Nanobody substitutions against a Plasmodium Alba-like protein

The target was the DNA/RNA-binding protein Alba-like domain-containing protein from Plasmodium.

Target sequence: MYLKTNEEVYYEIIISIKARHTIQKYVDECIEKMKIGKVKITGRQYAISKAFSVLEVLKEKTKHLEYYIKYNNLTVTGPDRRKLLEINIYISSKN

Starting nanobody, numbered sequentially rather than by an antibody scheme: EVQLVESGGGLVQAGGSLGLSCSASGLISGILIMGWYRQAPGKQREFVARIISNHFKDYADTVKGRFTISRDNAKNTVYLQMNSLKPEDTAVYYCSSLTFNADLYWGQGTLVTVSS

In silico complex, binder last:
């Protein structure tokens, strides 16, 4: 999915904690989409650790990887109104 | 609630080294990110280094290759080893922690002075 933020377009990959969504599957998708443009990896709460595991494998497999990390707070609507930590990792290949 | 206590600040000559530590206590099981920020007099607080999930280390460009962050989960302590110090590294250094629920905690700060 391509998103426009600050006049840049990114393919967003939202990391799931489900076991069938493996780190290697996300790594392969990131590599594929970086051939086309910039990629945004999103991790929320318990998925954040997995998002950074994906980034570590990408750093090993991709030469000249550039990345930038941004933190966001998400407010879950409803009676509990709690904050959730979201981390966005913006990646691209300097080819 | 998380409490953070820094130590290790002091006076050091340019080119020297100094190690900082930050001990976390309280409800520490939810901490995802621990890090260091610094604030020089009259300047905004700036990012120095962070460690995510005791795994991923990230540094400001101005300190890469000179500073090393590490974490000892058994002691709930994060360290900042500062080498090749410069006068522009002079600042109050603050430890921070960020939880899965986006709760941000700060330590009291420890002063590092680098003389030429």
């Amino acid at each position: 999915m391509y998103l426009k933020t600050n006049e840049e377009v990114y393919y967003e990959i939202i990391i799931s904690i489900k076991a069938r969504h493996t780190i290697q599957k996300y790594v392969d998708e990131c590599i594929e989409k970086m051939k086309i443009g910039k990629v945004k990896i999103t991790g929320r709460q318990y998925a954040i650790s997995k998002a950074f595991s994906v980034l570590e494998v990408l750093k090993e497999k991709t030469k000249h990887l550039e990345y930038y990390i941004k933190y966001n707070n998400l407010t879950v609507t409803g009676p509990d109104r709690r904050k959730l930590l979201e981390i966005n990792i913006y990646i691209s290949s300097k080819n | 609630e998380v409490q953070l206590v820094e130590s290790g600040g002091g006076l050091v000559q340019a080119g020297g080294s100094l190690g900082l530590s930050c001990s976390a206590s309280g409800l520490i099981s939810g901490i995802l990110i621990m890090g260091w920020y610094r604030q020089a007099p009259g300047k905004q607080r700036e990012f120095v280094a962070r460690i995510i999930s005791n795994h991923f280390k990230d540094y400001a460009d101005t300190v890469k290759g000179r500073f090393t962050i590490s974490r000892d989960n058994a002691k709930n302590t994060v360290y900042l080893q500062m080498n090749s110090l410069k006068p522009e590294d002079t600042a109050v250094y603050y430890c921070s922690s960020l939880t899965f629920n986006a709760d941000l905690y700060w330590g009291q700060g420890t002063l590092v002075t680098v003389s030429s």

All structures and binding effects described here were computed, and none was measured experimentally.

1. The first nanobody mutant had tryptophan in place of Ser53, glutamate in place of Asp58 and valine in place of Phe100. Next to the starting design, it was predicted to bind worse. Ser53 had hydrogen-bonded to target Ser49, Asp58 had grazed target Tyr67 and Ile69, and Phe100 had rested on target Gln45 and Tyr46. The mutant could not be placed reliably, leaving the cause unclear.

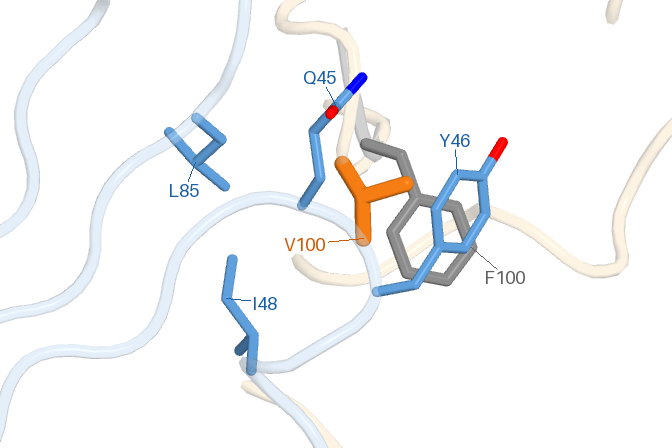
Valine (new side chain, orange) in place of Phe100 (old side chain, gray), with target Gln45, Tyr46, Ile48 and Leu85 in blue. Each close-up shows one of several predicted models, with close polar atoms joined by dashes; the description keeps to bonds found in a majority of the models.

2. With glycine in place of Phe100, predicted affinity trailed that of the starting design. This CDR3 residue had combined side-chain packing with a backbone hydrogen bond to target Leu85. No dependable pose emerged, but glycine removed the ring and may have loosened that backbone.

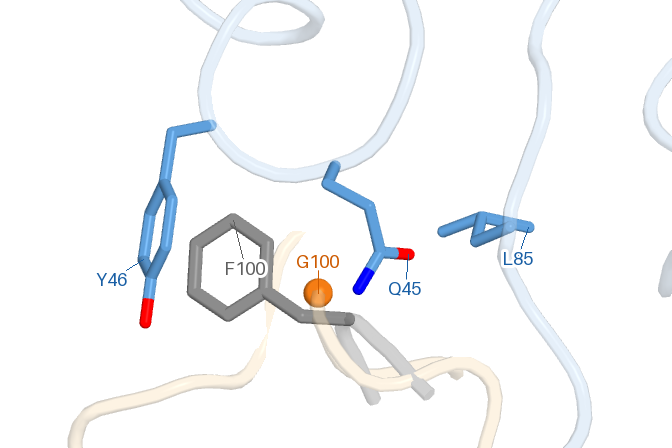
Glycine in place of Phe100, with target Gln45, Tyr46 and Leu85.

3. In simulations, the mutant with tyrosine in place of His55 was predicted to bind less favorably than the starting design. His55, in CDR2, had only brushed target Glu56, and the new pose was uncertain, so the contacts did not explain the loss.

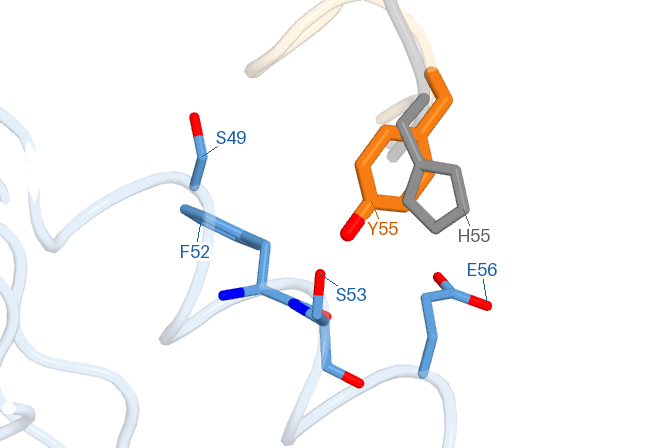
Tyrosine in place of His55, with target Ser49, Phe52, Ser53 and Glu56.

4. Next to the starting design, the mutant with phenylalanine in place of Leu32 was predicted to bind worse. Leu32, in CDR1, had leaned on Ile48 in a target helix. A rigid ring may have crowded this spot, although there was no reliable pose to confirm it.

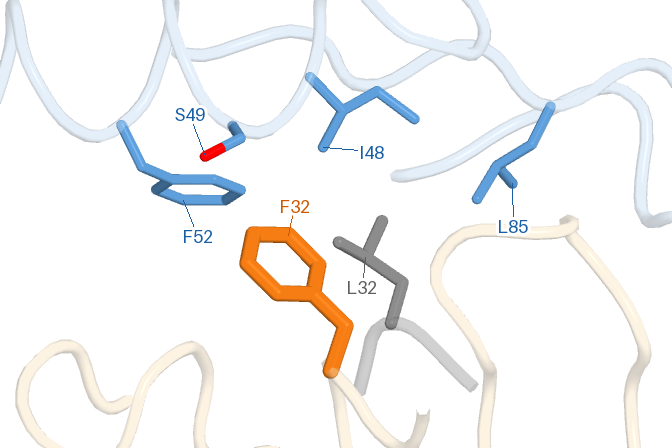
Phenylalanine in place of Leu32, with target Ile48, Ser49, Phe52 and Leu85.

5. With valine in place of Leu32, tryptophan in place of Ser53 and valine in place of Phe100, predicted affinity far exceeded that of the starting design, and this mutant became the current lead. Val32 reached target Leu85 and Ile87 as well as Ile48. Trp53 traded serine's hydrogen bond for packing across target Ile48, Ser49 and Phe52, while Val100 kept phenylalanine's contacts. Binder Phe56 moved from target Phe52 and Leu55 toward Tyr68 and Ile69, and binder Arg50 lost its hydrogen bond to target Tyr71. Mutant 1 had also carried Trp53 and Val100, so the gain apparently required Val32, the retention of Asp58, or both.

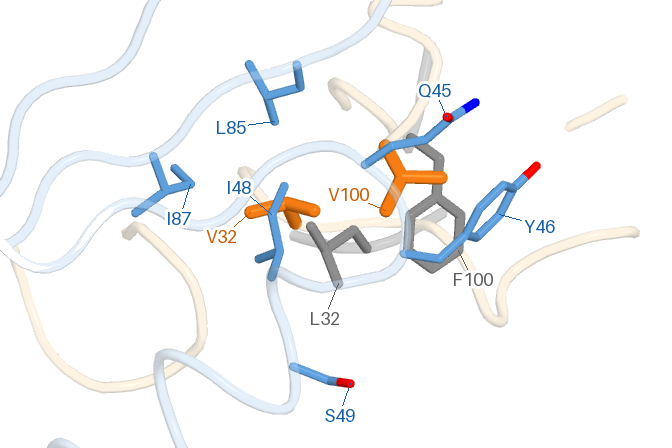
Valine in place of both Phe100 and Leu32, with target Gln45, Tyr46, Ile48, Leu85 and Ile87.

6. In simulations, the mutant with valine in place of Trp53, threonine in place of Lys57 and phenylalanine in place of Val100 was computed to bind far less favorably than the current lead. Val53 scarcely reached target Ser49, Thr57 just met target Tyr67, and Phe100 kept valine's contacts. The pose shifted, and binder Val32 lost target Ile87. Uncovering the helix plausibly contributed, but no substitution was isolated.

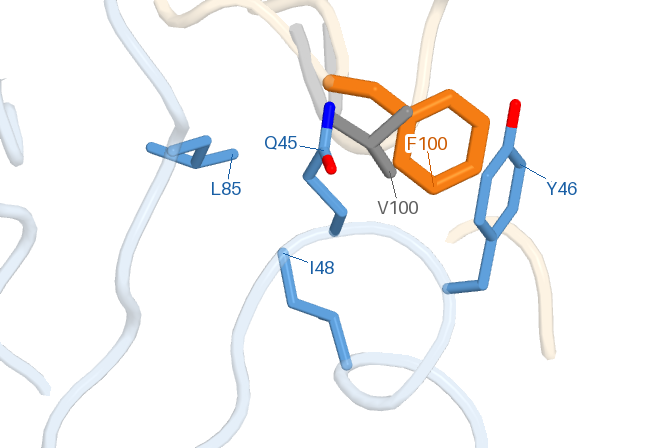
Phenylalanine in place of Val100, with target Gln45, Tyr46, Ile48 and Leu85.

7. Next to the current lead, the mutant with valine in place of Arg50 was predicted to bind far worse. Arg50, in CDR2, had lain against target Tyr71, whereas valine made no lasting contact. The current lead already lacked the hydrogen bond there, suggesting that arginine's reach, and perhaps its charge near the aromatic ring, mattered.

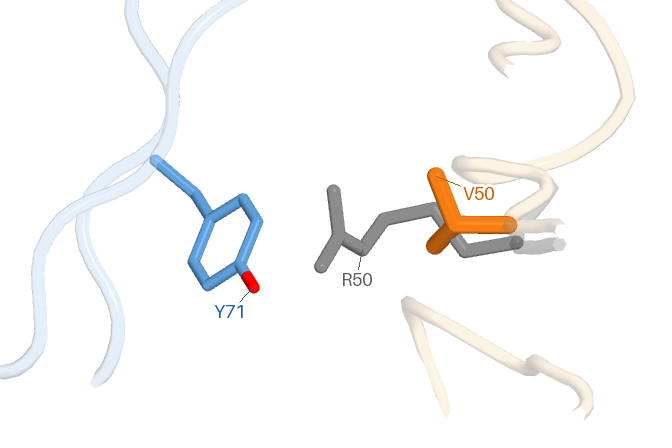
Valine in place of Arg50, with target Tyr71.

8. With tyrosine in place of Trp53, tryptophan in place of Phe56 and glutamine in place of Leu98, predicted affinity exceeded that of the current lead, and all three were carried forward. Tyr53 covered the same helical patch as tryptophan. Trp56 extended along a target strand, adding Tyr67 to Tyr68 and Ile69. Gln98 exchanged packing against target Tyr71 and Leu85 for a hydrogen bond to target Asn73. Binder Arg50 also regained its bond to target Tyr71, and binder Ile52 switched from target Ile69 to Ile87. No single substitution could be credited.

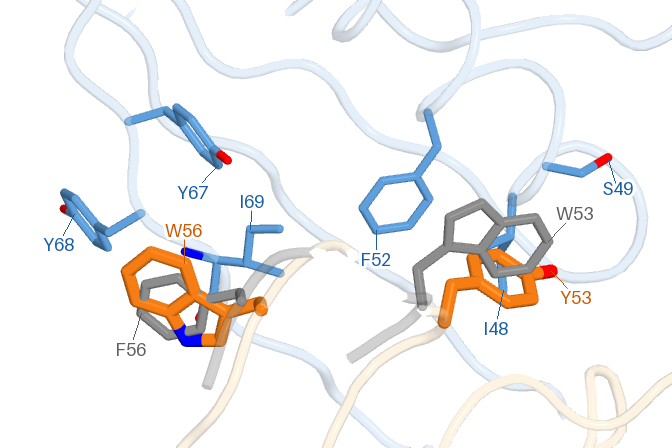
Tryptophan in place of Phe56 and tyrosine in place of Trp53, with target Ile48, Ser49, Phe52 and Tyr67 to Ile69.

9. In simulations, the mutant with valine in place of Ile33, threonine in place of Arg50 and leucine in place of Tyr53 was predicted to bind less favorably than the current lead. Val33 kept target Tyr71 but lost Leu85, Thr50 only grazed target Tyr71, and Leu53 retained target Phe52 alone. Each smaller side chain covered less surface, which probably explained the decline.

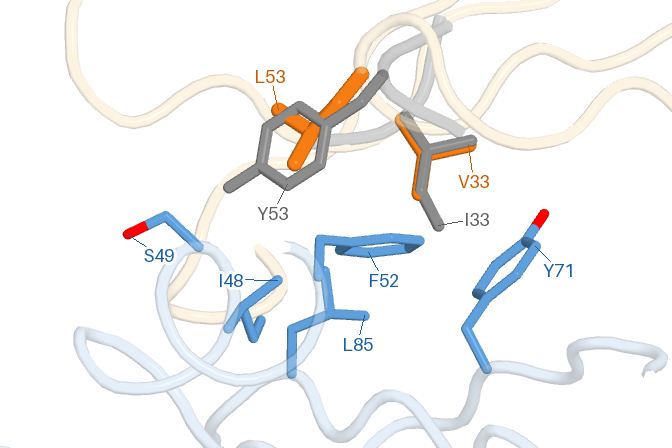
Leucine in place of Tyr53 and valine in place of Ile33, with target Ile48, Ser49, Phe52, Tyr71 and Leu85.

10. Next to the current lead, the mutant with glutamine in place of Ile52 and tyrosine in place of both Thr99 and Val100 was predicted to bind far worse. Ile52 had sat against target Phe52 and Ile87, Thr99 had skimmed target Leu85, and Val100 had met target Gln45 and Tyr46. With no trustworthy pose, an amide on a hydrophobic patch and crowding in CDR3 both remained possible causes.

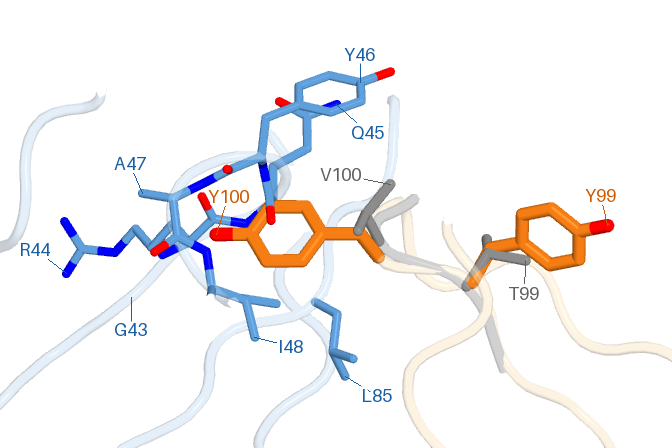
Tyrosine in place of Val100 and Thr99, overlaid on the earlier pose, with target Gly43 to Ile48 and Leu85.

11. With valine in place of Ile33, phenylalanine in place of Trp56 and phenylalanine in place of Val100, predicted affinity fell far below that of the current lead. Val33 nearly lost target Leu85, Phe56 held only Ile69 of the target strand, and Phe100 added no new partners. Thinner packing at binder positions 33 and 56 was a plausible cause, though a cost from Phe100 could not be excluded.

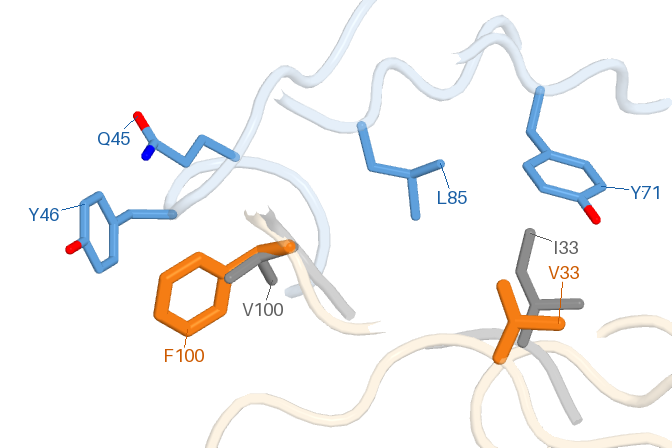
Phenylalanine in place of Val100 and valine in place of Ile33, with target Gln45, Tyr46, Tyr71 and Leu85.

12. In simulations, the mutant with threonine in place of Val100 was computed to bind about as favorably as the current lead, which was retained. Threonine, similar to valine in shape, lost target Tyr46 but kept target Gln45 and the backbone bond to target Leu85. Those two contacts seemed sufficient here.

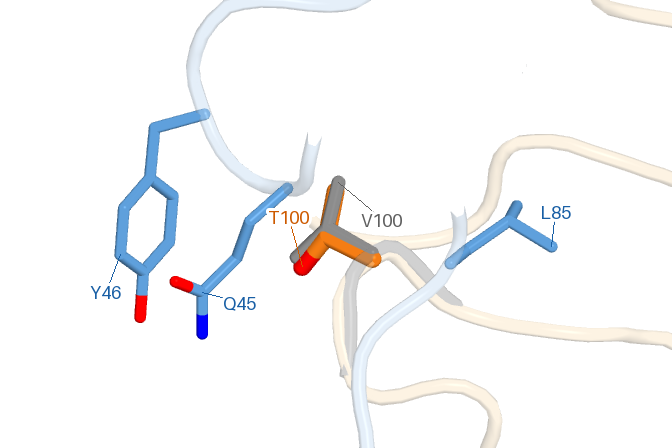
Threonine in place of Val100, with target Gln45, Tyr46 and Leu85.

13. Next to the current lead, the mutant with glutamate in place of Ile33 was predicted to bind far worse. Ile33, in CDR1, had nestled against target Tyr71 and Leu85. The new pose was unresolved, but burying a carboxylate against this largely nonpolar surface was probably costly.

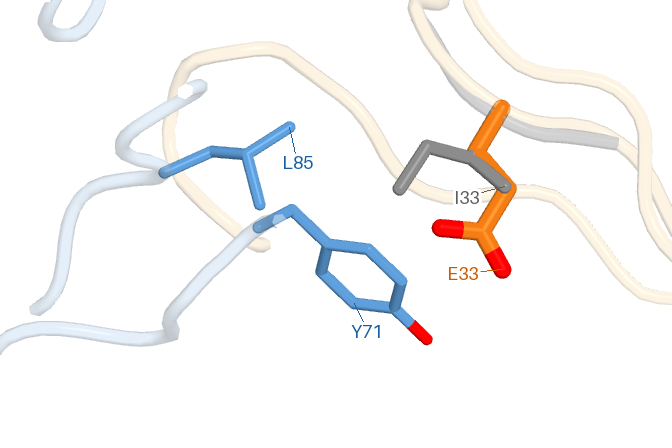
Glutamate in place of Ile33, overlaid on the earlier pose, with target Tyr71 and Leu85.

14. With valine in place of Tyr53, phenylalanine in place of Trp56 and arginine in place of Asn101, predicted affinity trailed that of the current lead by a wide margin. Val53 kept only target Ser49, and Phe56 left target Tyr68 while gaining Phe52 and Leu55. Arg101 lacked asparagine's hydrogen bond to target Gln45, and binder Arg50 lost its bond to target Tyr71. As in mutant 6, poor coverage of the helix may have been one of several causes.

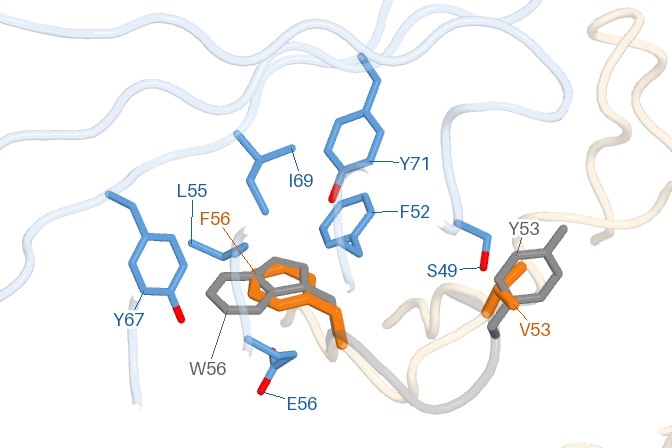
Phenylalanine in place of Trp56 and valine in place of Tyr53, with the earlier binder overlaid on the new pose, beside target Ser49, Phe52, Leu55, Tyr67 and Ile69.

15. In simulations, the mutant with valine in place of His55 was predicted to bind more favorably than the current lead and replaced it. In that lead, His55 had touched target Phe52 and hydrogen-bonded to target Glu56. Valine kept only the former, so the contacts alone did not explain the gain. A compact nonpolar side chain may have suited this spot, consistent with tyrosine's poorer result in the starting design.

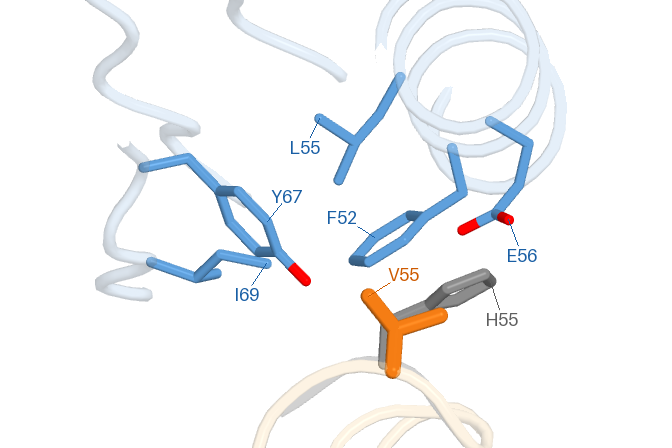
Valine in place of His55, with target Phe52, Leu55, Glu56, Tyr67 and Ile69.

16. Next to the current lead, the mutant with methionine in place of Ile52, threonine in place of Val100 and leucine in place of Asn101 was predicted to bind far worse. Met52 exchanged target Ile87 for Ile69 and Tyr71, and Leu101 touched target Gln45 without hydrogen bonding. Binder Arg50 lost its bond to target Tyr71, as did binder Trp56 to the backbone of target Ile69. Thr100 again lost target Tyr46 but had been neutral alone, so the other two substitutions were likelier causes.

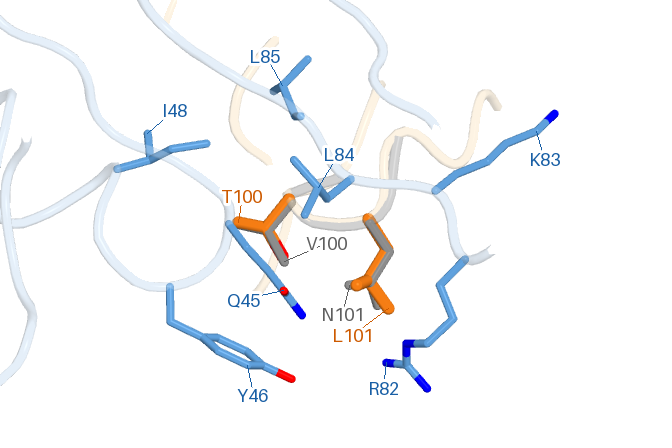
Threonine in place of Val100 and leucine in place of Asn101, with target Gln45, Tyr46 and Arg82 to Leu85.

17. With threonine in place of Val32, lysine in place of Arg50 and tyrosine in place of Thr99, predicted affinity lagged far behind that of the current lead. No reliable pose was found. Threonine may have brought a hydroxyl among target Ile48, Leu85 and Ile87, lysine may not have reproduced arginine's hold on target Tyr71, and tyrosine added bulk where Thr99 had hardly touched target Leu85.

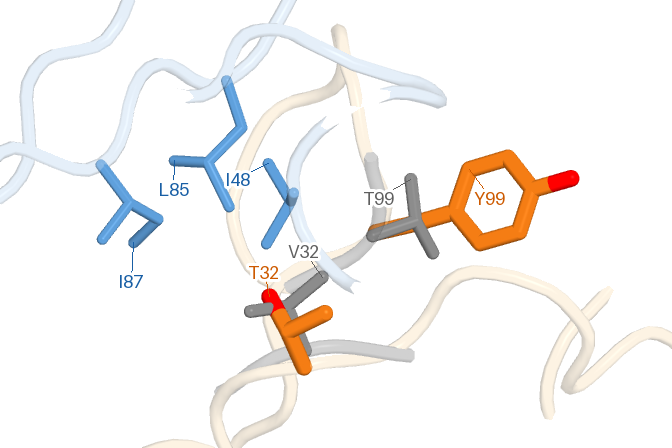
Threonine in place of Val32 and tyrosine in place of Thr99, overlaid on the earlier pose, with target Ile48, Leu85 and Ile87.

Mutant 15 was the best overall, with a confidently modelled interface and far better predicted binding than the starting design. Its accumulated substitutions were Val32, Tyr53, Val55, Trp56, Gln98 and Val100.

Final sequence: EVQLVESGGGLVQAGGSLGLSCSASGLISGIVIMGWYRQAPGKQREFVARIIYNVWKDYADTVKGRFTISRDNAKNTVYLQMNSLKPEDTAVYYCSSQTVNADLYWGQGTLVTVSS

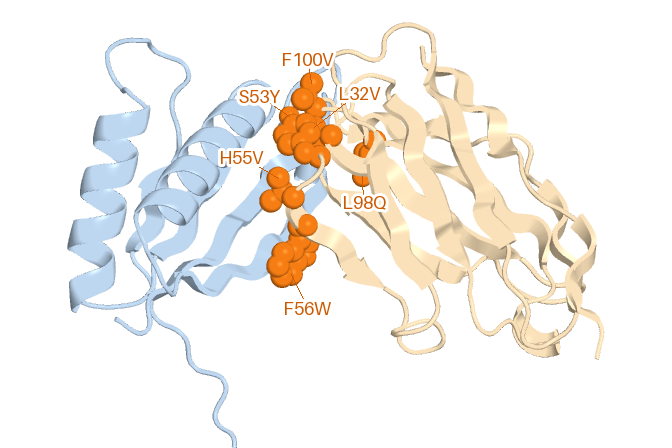
The final complex, with the target in pale blue, the nanobody in pale orange and side chains differing from the start as orange spheres.

The predictions favored a binder that covered the target's hydrophobic helix and strand surfaces and added well-placed hydrogen bonds. In CDR1, this meant branched nonpolar residues: Val32 against target Ile48, Leu85 and Ile87, and Ile33 against target Tyr71 and Leu85. In CDR2, it meant a long Arg50 reaching target Tyr71, aliphatic Ile52 and Val55 beside target Phe52, an aromatic residue at 53 across the helix, and Trp56 along target Tyr67 to Ile69. In CDR3, it meant valine or threonine at 100, with its backbone bonded to target Leu85, and amides at 98 and 101 for target Asn73 and Gln45, respectively.

Single substitutions argued against valine at binder position 50 and glutamate at 33 and, in the starting design, against phenylalanine at 32, tyrosine at 55 and glycine at 100. Smaller side chains at 53 and 56 and replacements for Ile52 or Asn101 were also disfavored, but that evidence, like the support for Gln98, came only from combined substitutions.